# Minibinder mutations against a Methanolobus formylglycine-generating enzyme family protein

The target was a formylglycine-generating enzyme family protein from Methanolobus.

Target sequence: MVHCETVNRIDKHNKIHNNEQKEECKVYLNSISMEFVLIPSGKFMMGSKQDSTENPTHEVTISEPFFLGKYPVTQKEWMSIMGSNPSLFPGHDNHPVEQVSWDDVQEFISKLNEKEGTDKYRLPSEAEWEYACKAGTTSKYYFGDDESDLDEYGWCSGKTTHPVGQKKPNPWGLYDMNGNVWEWCEDKWHSSFEGAPADGRPWEYSTSSLRIDRGGCWSSLSRFCRSALRSANIADDRMGFTGFRVLREV

Starting binder: SNKPPSLLEYFLDKLMGLYKYYLEGDGSEEPKKEIKETEKKLAKDIKAFIKAAKKDPNYRHLVE

Predicted starting complex, target first:
Amino acid sequence: MVHCETVNRIDKHNKIHNNEQKEECKVYLNSISMEFVLIPSGKFMMGSKQDSTENPTHEVTISEPFFLGKYPVTQKEWMSIMGSNPSLFPGHDNHPVEQVSWDDVQEFISKLNEKEGTDKYRLPSEAEWEYACKAGTTSKYYFGDDESDLDEYGWCSGKTTHPVGQKKPNPWGLYDMNGNVWEWCEDKWHSSFEGAPADGRPWEYSTSSLRIDRGGCWSSLSRFCRSALRSANIADDRMGFTGFRVLREV
Amino acid sequence: SNKPPSLLEYFLDKLMGLYKYYLEGDGSEEPKKEIKETEKKLAKDIKAFIKAAKKDPNYRHLVE
Repeated sequence: MVHCETVNRIDKHNKIHNNEQKEECKVYLNSISMEFVLIPSGKFMMGSKQDSTENPTHEVTISEPFFLGKYPVTQKEWMSIMGSNPSLFPGHDNHPVEQVSWDDVQEFISKLNEKEGTDKYRLPSEAEWEYACKAGTTSKYYFGDDESDLDEYGWCSGKTTHPVGQKKPNPWGLYDMNGNVWEWCEDKWHSSFEGAPADGRPWEYSTSSLRIDRGGCWSSLSRFCRSALRSANIADDRMGFTGFRVLREV
Repeated sequence: SNKPPSLLEYFLDKLMGLYKYYLEGDGSEEPKKEIKETEKKLAKDIKAFIKAAKKDPNYRHLVE
């Protein structure tokens, strides 16, 4: 399990500084100042009984830790790699980027990898996303079952996106896992979890060409922001309700 | 009743939020787009999604 406190950046010696305690939390800051949180290896129950598309619940083993973006990718971060801002709600460096296709996101990730001379950046799989969102909890939301508390943790039922990181984080220090923008995952859509991988890899073989997005967005009804709720879109559509966050392999 | 498959319901929720913004903006005075043009675009988006999803067993019977 990763112990995480707020840290502004890792110094040039890869040392995490924490002003409040003895234990250290690993926060990785990359070449374009994207912040990542180390997500531990472990097991979790993926899915739920709340909807047939989330059924059956099944145990997934995440055998290796990974870095996950602390926030959805911001407009500033997107522009620093892609050179333009496609967003419906532009002009705000720290709002999530949106109106990006799954294909556009793959291009962003390819350029980020090239910039850093690595192949370690990718989209999370659906399993990795849900694992990180639940952060060891088993309730409907990572903060409990009372959806009236959602407003403390995410941007839902509103009219616009908002700056990342303004609501409360989940137990692992991830922000905006509920609301703001739907977040692309690597996987293709399957109408249920029957036959789903149990090792956390992306589920790419499908009769559908749709790609998974998760978490709900700024306009979503609260019930569409549940940790286990699954959605999907056409891979080359650019909609003002979907953005993404990046995973980096250790 | 015959509810749409959950995937379609979720897509429609996203689309409704987006198109409400196109019509009303963020609560400002003027609509962002004309109603007739917005209805045409909305219909196109719905049709494109259903067509793309038709290979999913849950949606095949919805394609005319």

All structures and outcomes came from computational prediction, and none was confirmed by experiment.

## 1. Y10W+L18V

Y10W+L18V ranked far worse than the starting binder, which served as the reference until a mutant outperformed it. On the binder's first helix, Y10 had lain against target F224, L229, R230 and S231, and L18 against target F241. The mutant could not be placed reliably. Tryptophan may have crowded its site, or valine fallen short of F241, but the two effects were not separated.

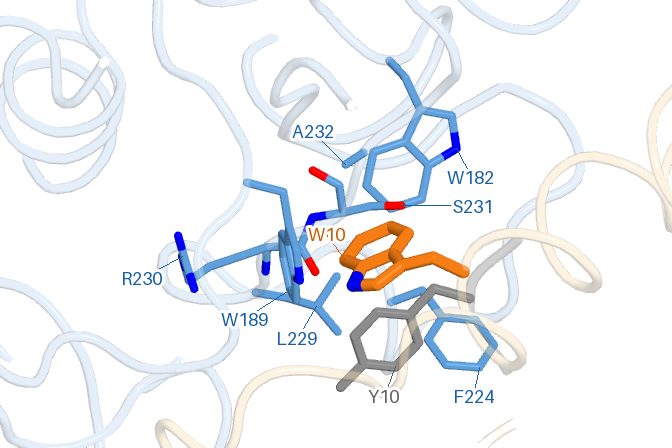
Y10W overlaid on the reference pose, with the old side chain gray, the new one orange and target residues, including F224, L229 and R230, blue. Throughout, dashed lines are the polar contacts of just the one model drawn; some don't hold up in repeat predictions, and the text doesn't count them.

## 2. F11M

F11M was predicted to weaken binding. Binder F11, on the first helix, had only grazed target N233 and F241, and methionine similarly brushed A232 and N233. Such marginal contacts did not explain the decline.

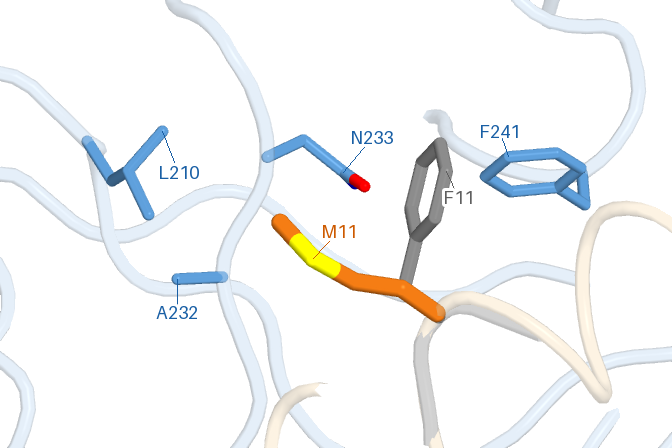
F11M beside target L210, A232, N233 and F241.

## 3. G17E+K55Q

G17E+K55Q underperformed badly in silico. Binder G17 on the first helix had skimmed target W218 and S219, and K55 on the second had skimmed target T207. No dependable complex emerged for the mutant. Glutamate may not have fitted where glycine sat, although K55Q could also have contributed.

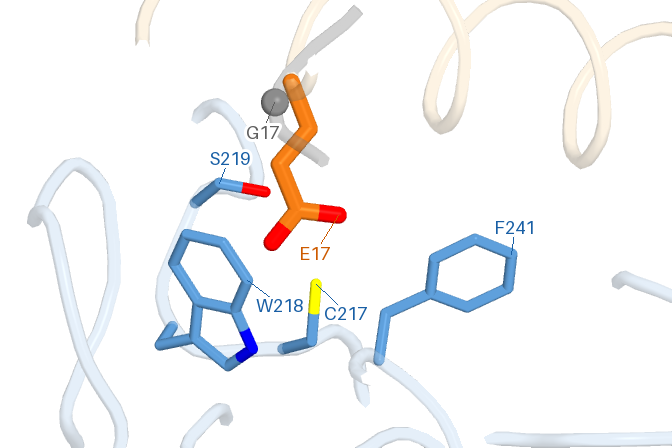
G17E overlaid on the reference pose near target W218, S219 and F241.

## 4. L18A+F49Y

L18A+F49Y was a much poorer predicted binder. Binder L18 had rested on target F241, and F49, on the second helix, on target L210; the mutant's placement was uncertain. Shortening L18 had now twice accompanied a large drop, suggesting that its hydrophobic reach mattered, though another mutation was present each time.

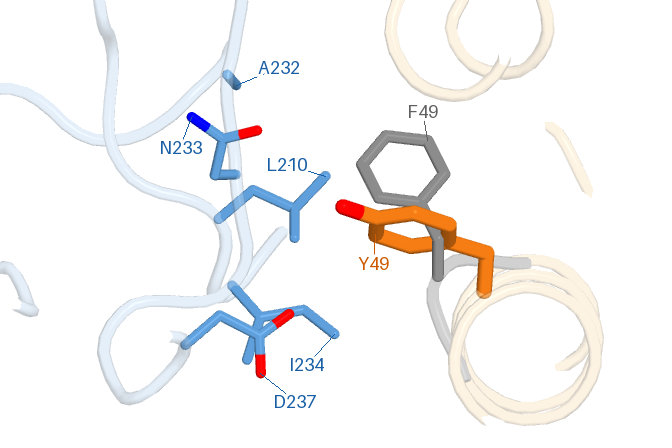
F49Y overlaid on the reference pose near target L210 and I234.

## 5. Y10D

Y10D ranked worse than the reference. Aspartate kept the contact with target F224 but lost L229, R230 and S231. Elsewhere, binder F11 settled against target N233, while binder K14 lost its hydrogen bond to that residue. A short, charged side chain probably could not cover the surface that the aromatic ring had spanned.

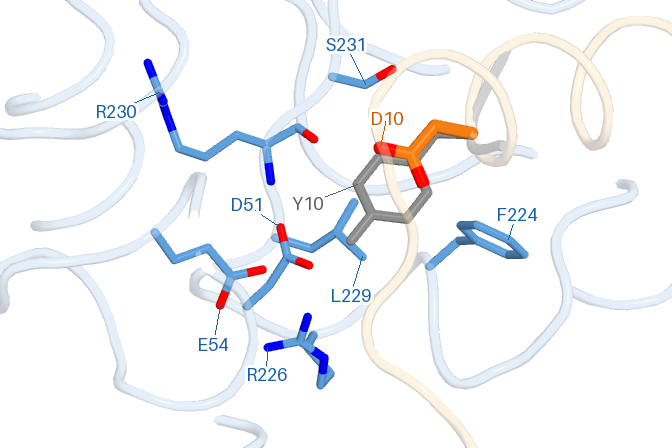
Y10D among target F224, L229, R230 and S231.

## 6. K14W

K14W was predicted to weaken binding sharply. From the first helix, binder K14 had lain against target W182 and F241, formed a salt bridge with D213 and hydrogen-bonded to S231 and N233. With tryptophan, no credible binding mode was found. The site appeared to suit lysine's slender chain and charged tip, neither of which a bulky, neutral ring could supply.

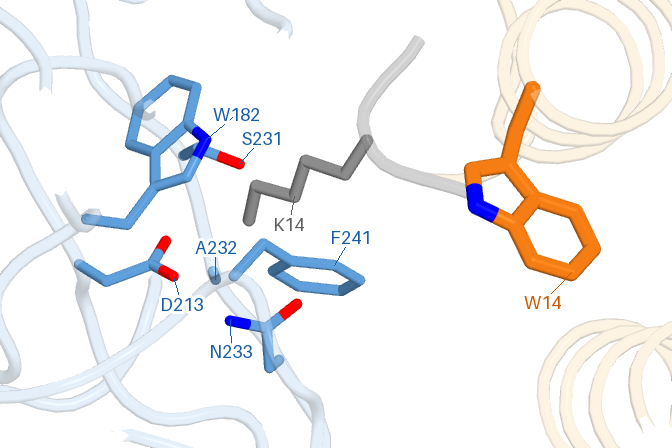
K14W overlaid on the reference pose near target W182, D213 and F241.

## 7. K14Y+D45F

K14Y+D45F ranked far worse, and its position on the target was unresolved. Tyrosine could not reproduce the salt bridge from binder K14 to target D213, a likely cause given K14W. Binder D45, on the second helix, had only brushed target M239, and the effect of replacing it was not isolated.

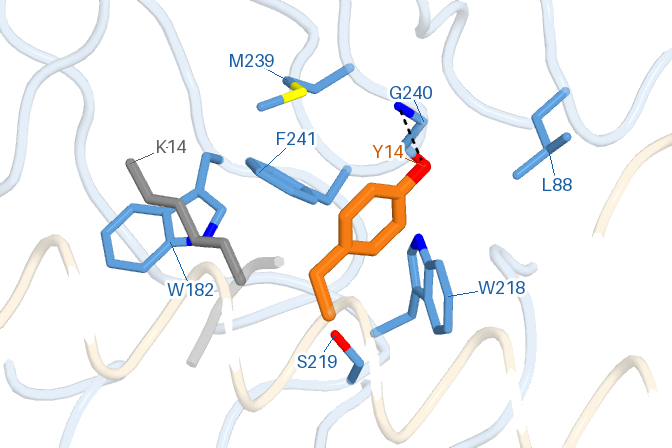
K14Y with target W182, W218, S219 and F241.

## 8. K3I

K3I outperformed the reference in silico and took its place. Neither residue at this position in the binder's N-terminal loop held a steady target contact. The neighboring P4 gained contacts with target T53 and S191, while binder L7 drew away from target S231 and A232, and binder Y10 from S231. The benefit may have been indirect, through a repositioned loop.

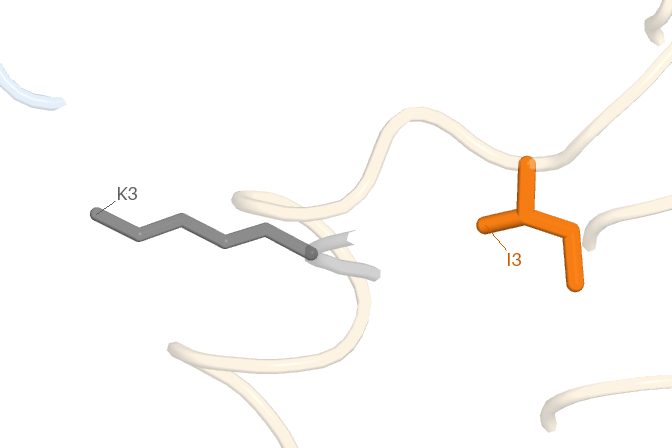
K3I with the old binder overlaid on the new pose and no target residue near enough to draw.

## 9. F11M+D45V

F11M+D45V was a better predicted binder than the K3I reference and was carried forward. Position 11 stayed peripheral, trading light contact with target S231, A232 and N233 for light contact with L210 and A232. Binder V45 lost the aspartate's glancing contact with target M239.

The binder also shifted: its P4 reached target W189 and its L7 regained target S231 and A232, while its F49 and A52 left target L210 and I234, respectively. Since F11M alone had underperformed in the starting binder, the gain could have reflected D45V, the pairing or the K3I background.

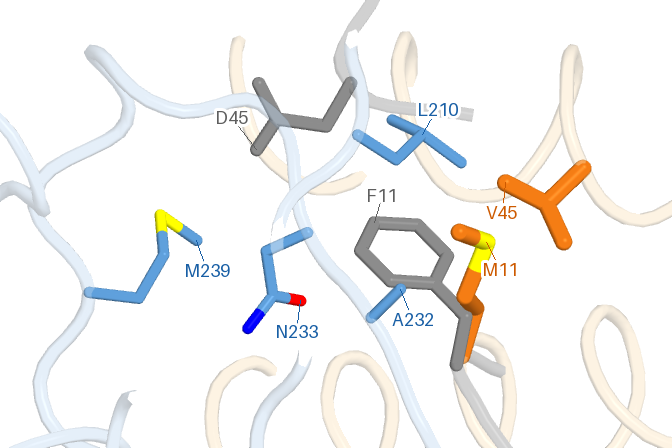
F11M+D45V with target L210, A232, N233 and M239.

## 10. E24R+K41R

E24R+K41R ranked about level with the reference and was not kept. On the first helix, binder E24 had formed a salt bridge with target K159; arginine instead leaned on that lysine and hydrogen-bonded to its backbone. On the second helix, binder K41 had hardly reached target D237 and M239, whereas R41 made a salt bridge with D237. The lost and gained charge pairs may have balanced, or both may have mattered little.

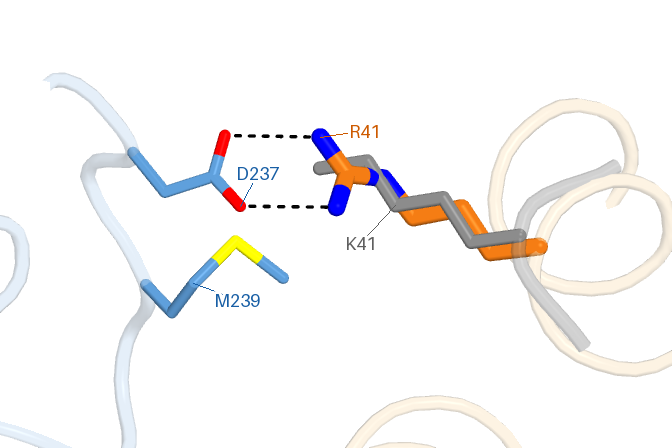
K41R beside target D237 and M239.

## 11. N2I+L7M+K14A

N2I+L7M+K14A underperformed by a wide margin in silico, yielding no trustworthy complex. Binder N2, in the N-terminal loop, had grazed target S191, and L7, on the first helix, had nestled against target W189, S231 and A232. Alanine at 14 removed the amine that paired with target D213, a plausible cause, though the other mutations could have shared responsibility.

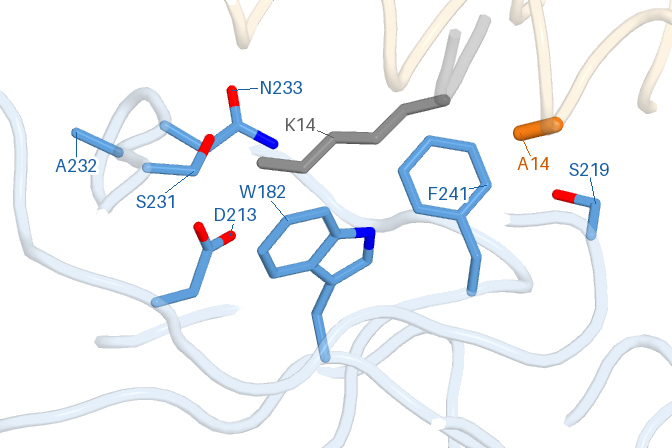
K14A among target W182, D213, S231 and N233.

## 12. Y21H+P31N+K41R

Y21H+P31N+K41R was predicted to strengthen binding and became the reference. On the first helix, binder H21 kept tyrosine's contacts with target L88 and F89 using a smaller ring. Position 31, on the second helix, had no lasting target contact before or after. Binder R41 turned a marginal approach into a salt bridge with target D237 and packing against M239. Arginine's longer reach may have helped, but K41R had brought no net gain alongside E24R, so no single mutation could be credited.

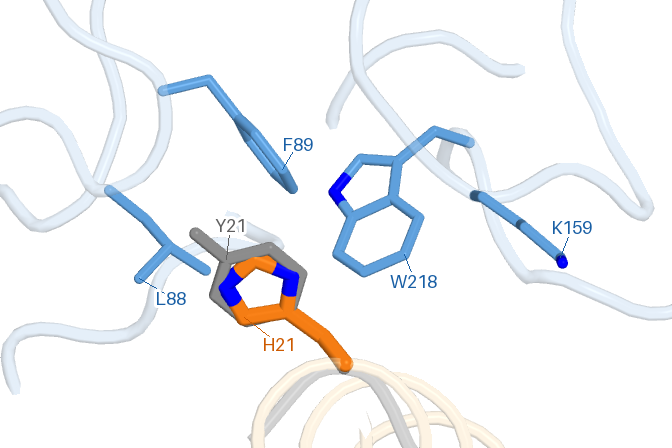
Y21H near target L88, F89, K159 and W218.

## 13. P4I+L15F

P4I+L15F was a poorer predicted binder. Isoleucine lost the contacts that binder P4 had made with target T53, W189 and S191. On the first helix, F15 pressed against target M239 and F241, which leucine had only skimmed. Binder K44 gained contact with target I234 and salt bridges with D236 and D237, while binder K14 lost its hydrogen bond to target N233. The losses apparently outweighed the new contacts.

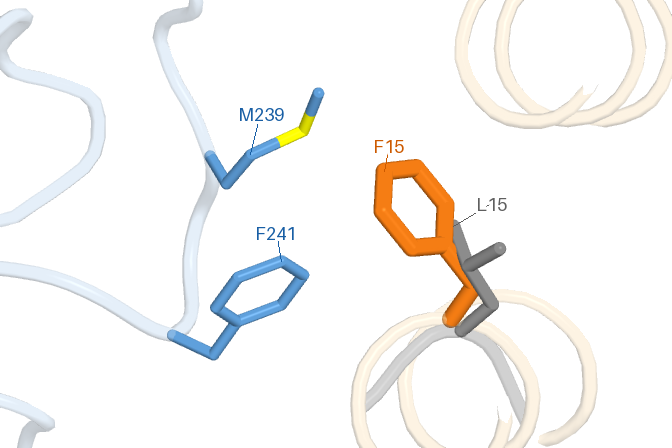
L15F beside target M239 and F241.

## 14. E24A

E24A left predicted binding essentially unchanged and was not adopted. Alanine gave up the salt bridge with target K159 and made no steady contact in its place. That charge pair evidently contributed little, as is common where water competes for the charges.

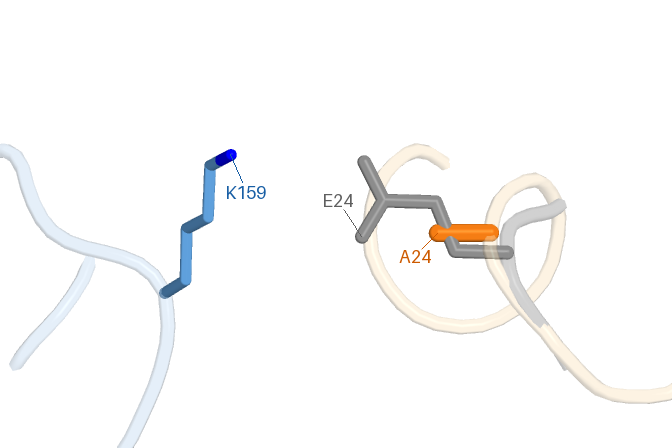
E24A beside target K159.

## 15. E9I

E9I ranked about the same, so the reference stood. On the binder's first helix, isoleucine lost glutamate's salt bridge with target R223 but still lay against F224. Either the bridge was dispensable or nonpolar contact made up for it.

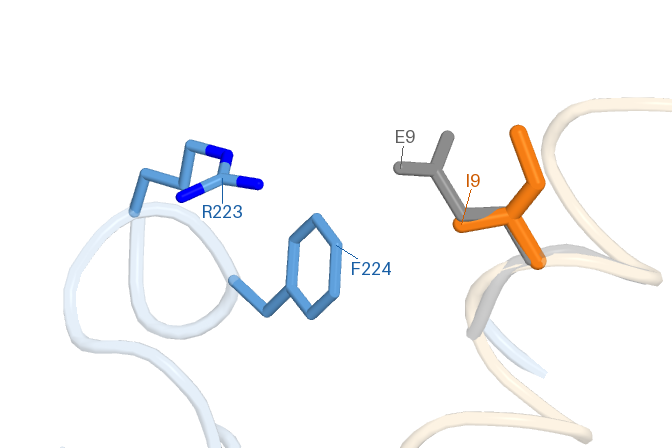
E9I with target R223 and F224.

## 16. P4V+D13R+R41K

P4V+D13R+R41K was predicted to weaken binding greatly, and no reliable arrangement was found. Binder P4 had contacted target T53, W189 and S191, D13 on the first helix had met target F224, and R41 had engaged target D237 and M239. Losing proline's rigid ring, reversing the charge at 13 or returning to lysine at 41 could each have contributed.

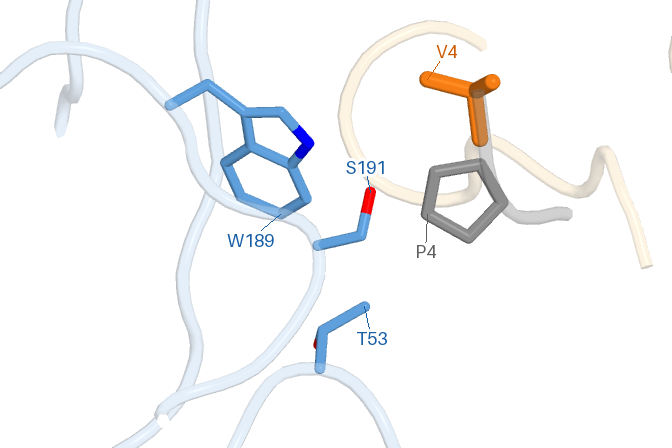
P4V overlaid on the reference pose near target T53, W189 and S191.

## 17. L7Y+K14I+E24D

L7Y+K14I+E24D ranked far worse, with a placement too uncertain to interpret. Isoleucine could not provide binder K14's polar bonds to target D213, S231 and N233, and tyrosine may have been too large for binder L7's site by target W189. Shortening binder E24 seemed a less likely cause, since E24A had removed its salt bridge to target K159 at no clear cost.

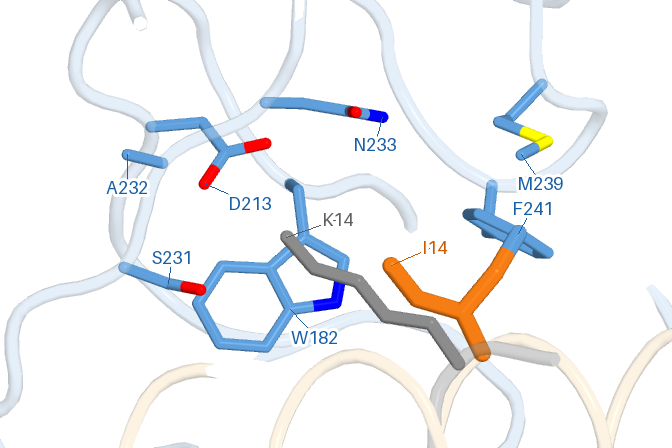
K14I among target W182, D213, N233 and F241.

## Final design

Mutant 12 was the best overall and ranked far better than the starting binder. It carried K3I+F11M+Y21H+P31N+K41R+D45V, and its interface was predicted with confidence.

Final binder: SNIPPSLLEYMLDKLMGLYKHYLEGDGSEENKKEIKETEKRLAKVIKAFIKAAKKDPNYRHLVE

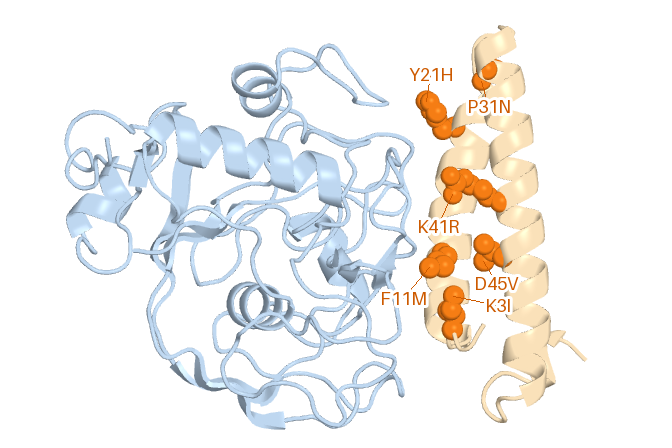
The final complex, with the target pale blue, the binder pale orange and side chains that differ from the start as orange spheres.

## What the predictions favored

The binder's first helix carried most of the interface, and the clearest preference was for lysine at 14, lying along target W182 and F241 and pairing with D213. Every mutant that replaced it ranked far worse, although only K14W did so in isolation. At binder position 10, tyrosine spanning target F224 and L229 to S231 was favored over aspartate.

Combined mutations gave more tentative support to binder proline at 4 and leucine at 7 near target W189, leucine at 18 on target F241, a ring at 21 against target L88 and F89, and arginine at 41 reaching target D237. The salt bridges from binder E9 and E24 appeared replaceable, while K3I showed that a position without steady target contact could still improve the ranking.

The predictions argued chiefly against replacing binder K14 or Y10 and, less certainly, against shortening L18, removing P4 or putting a large, charged side chain in place of G17.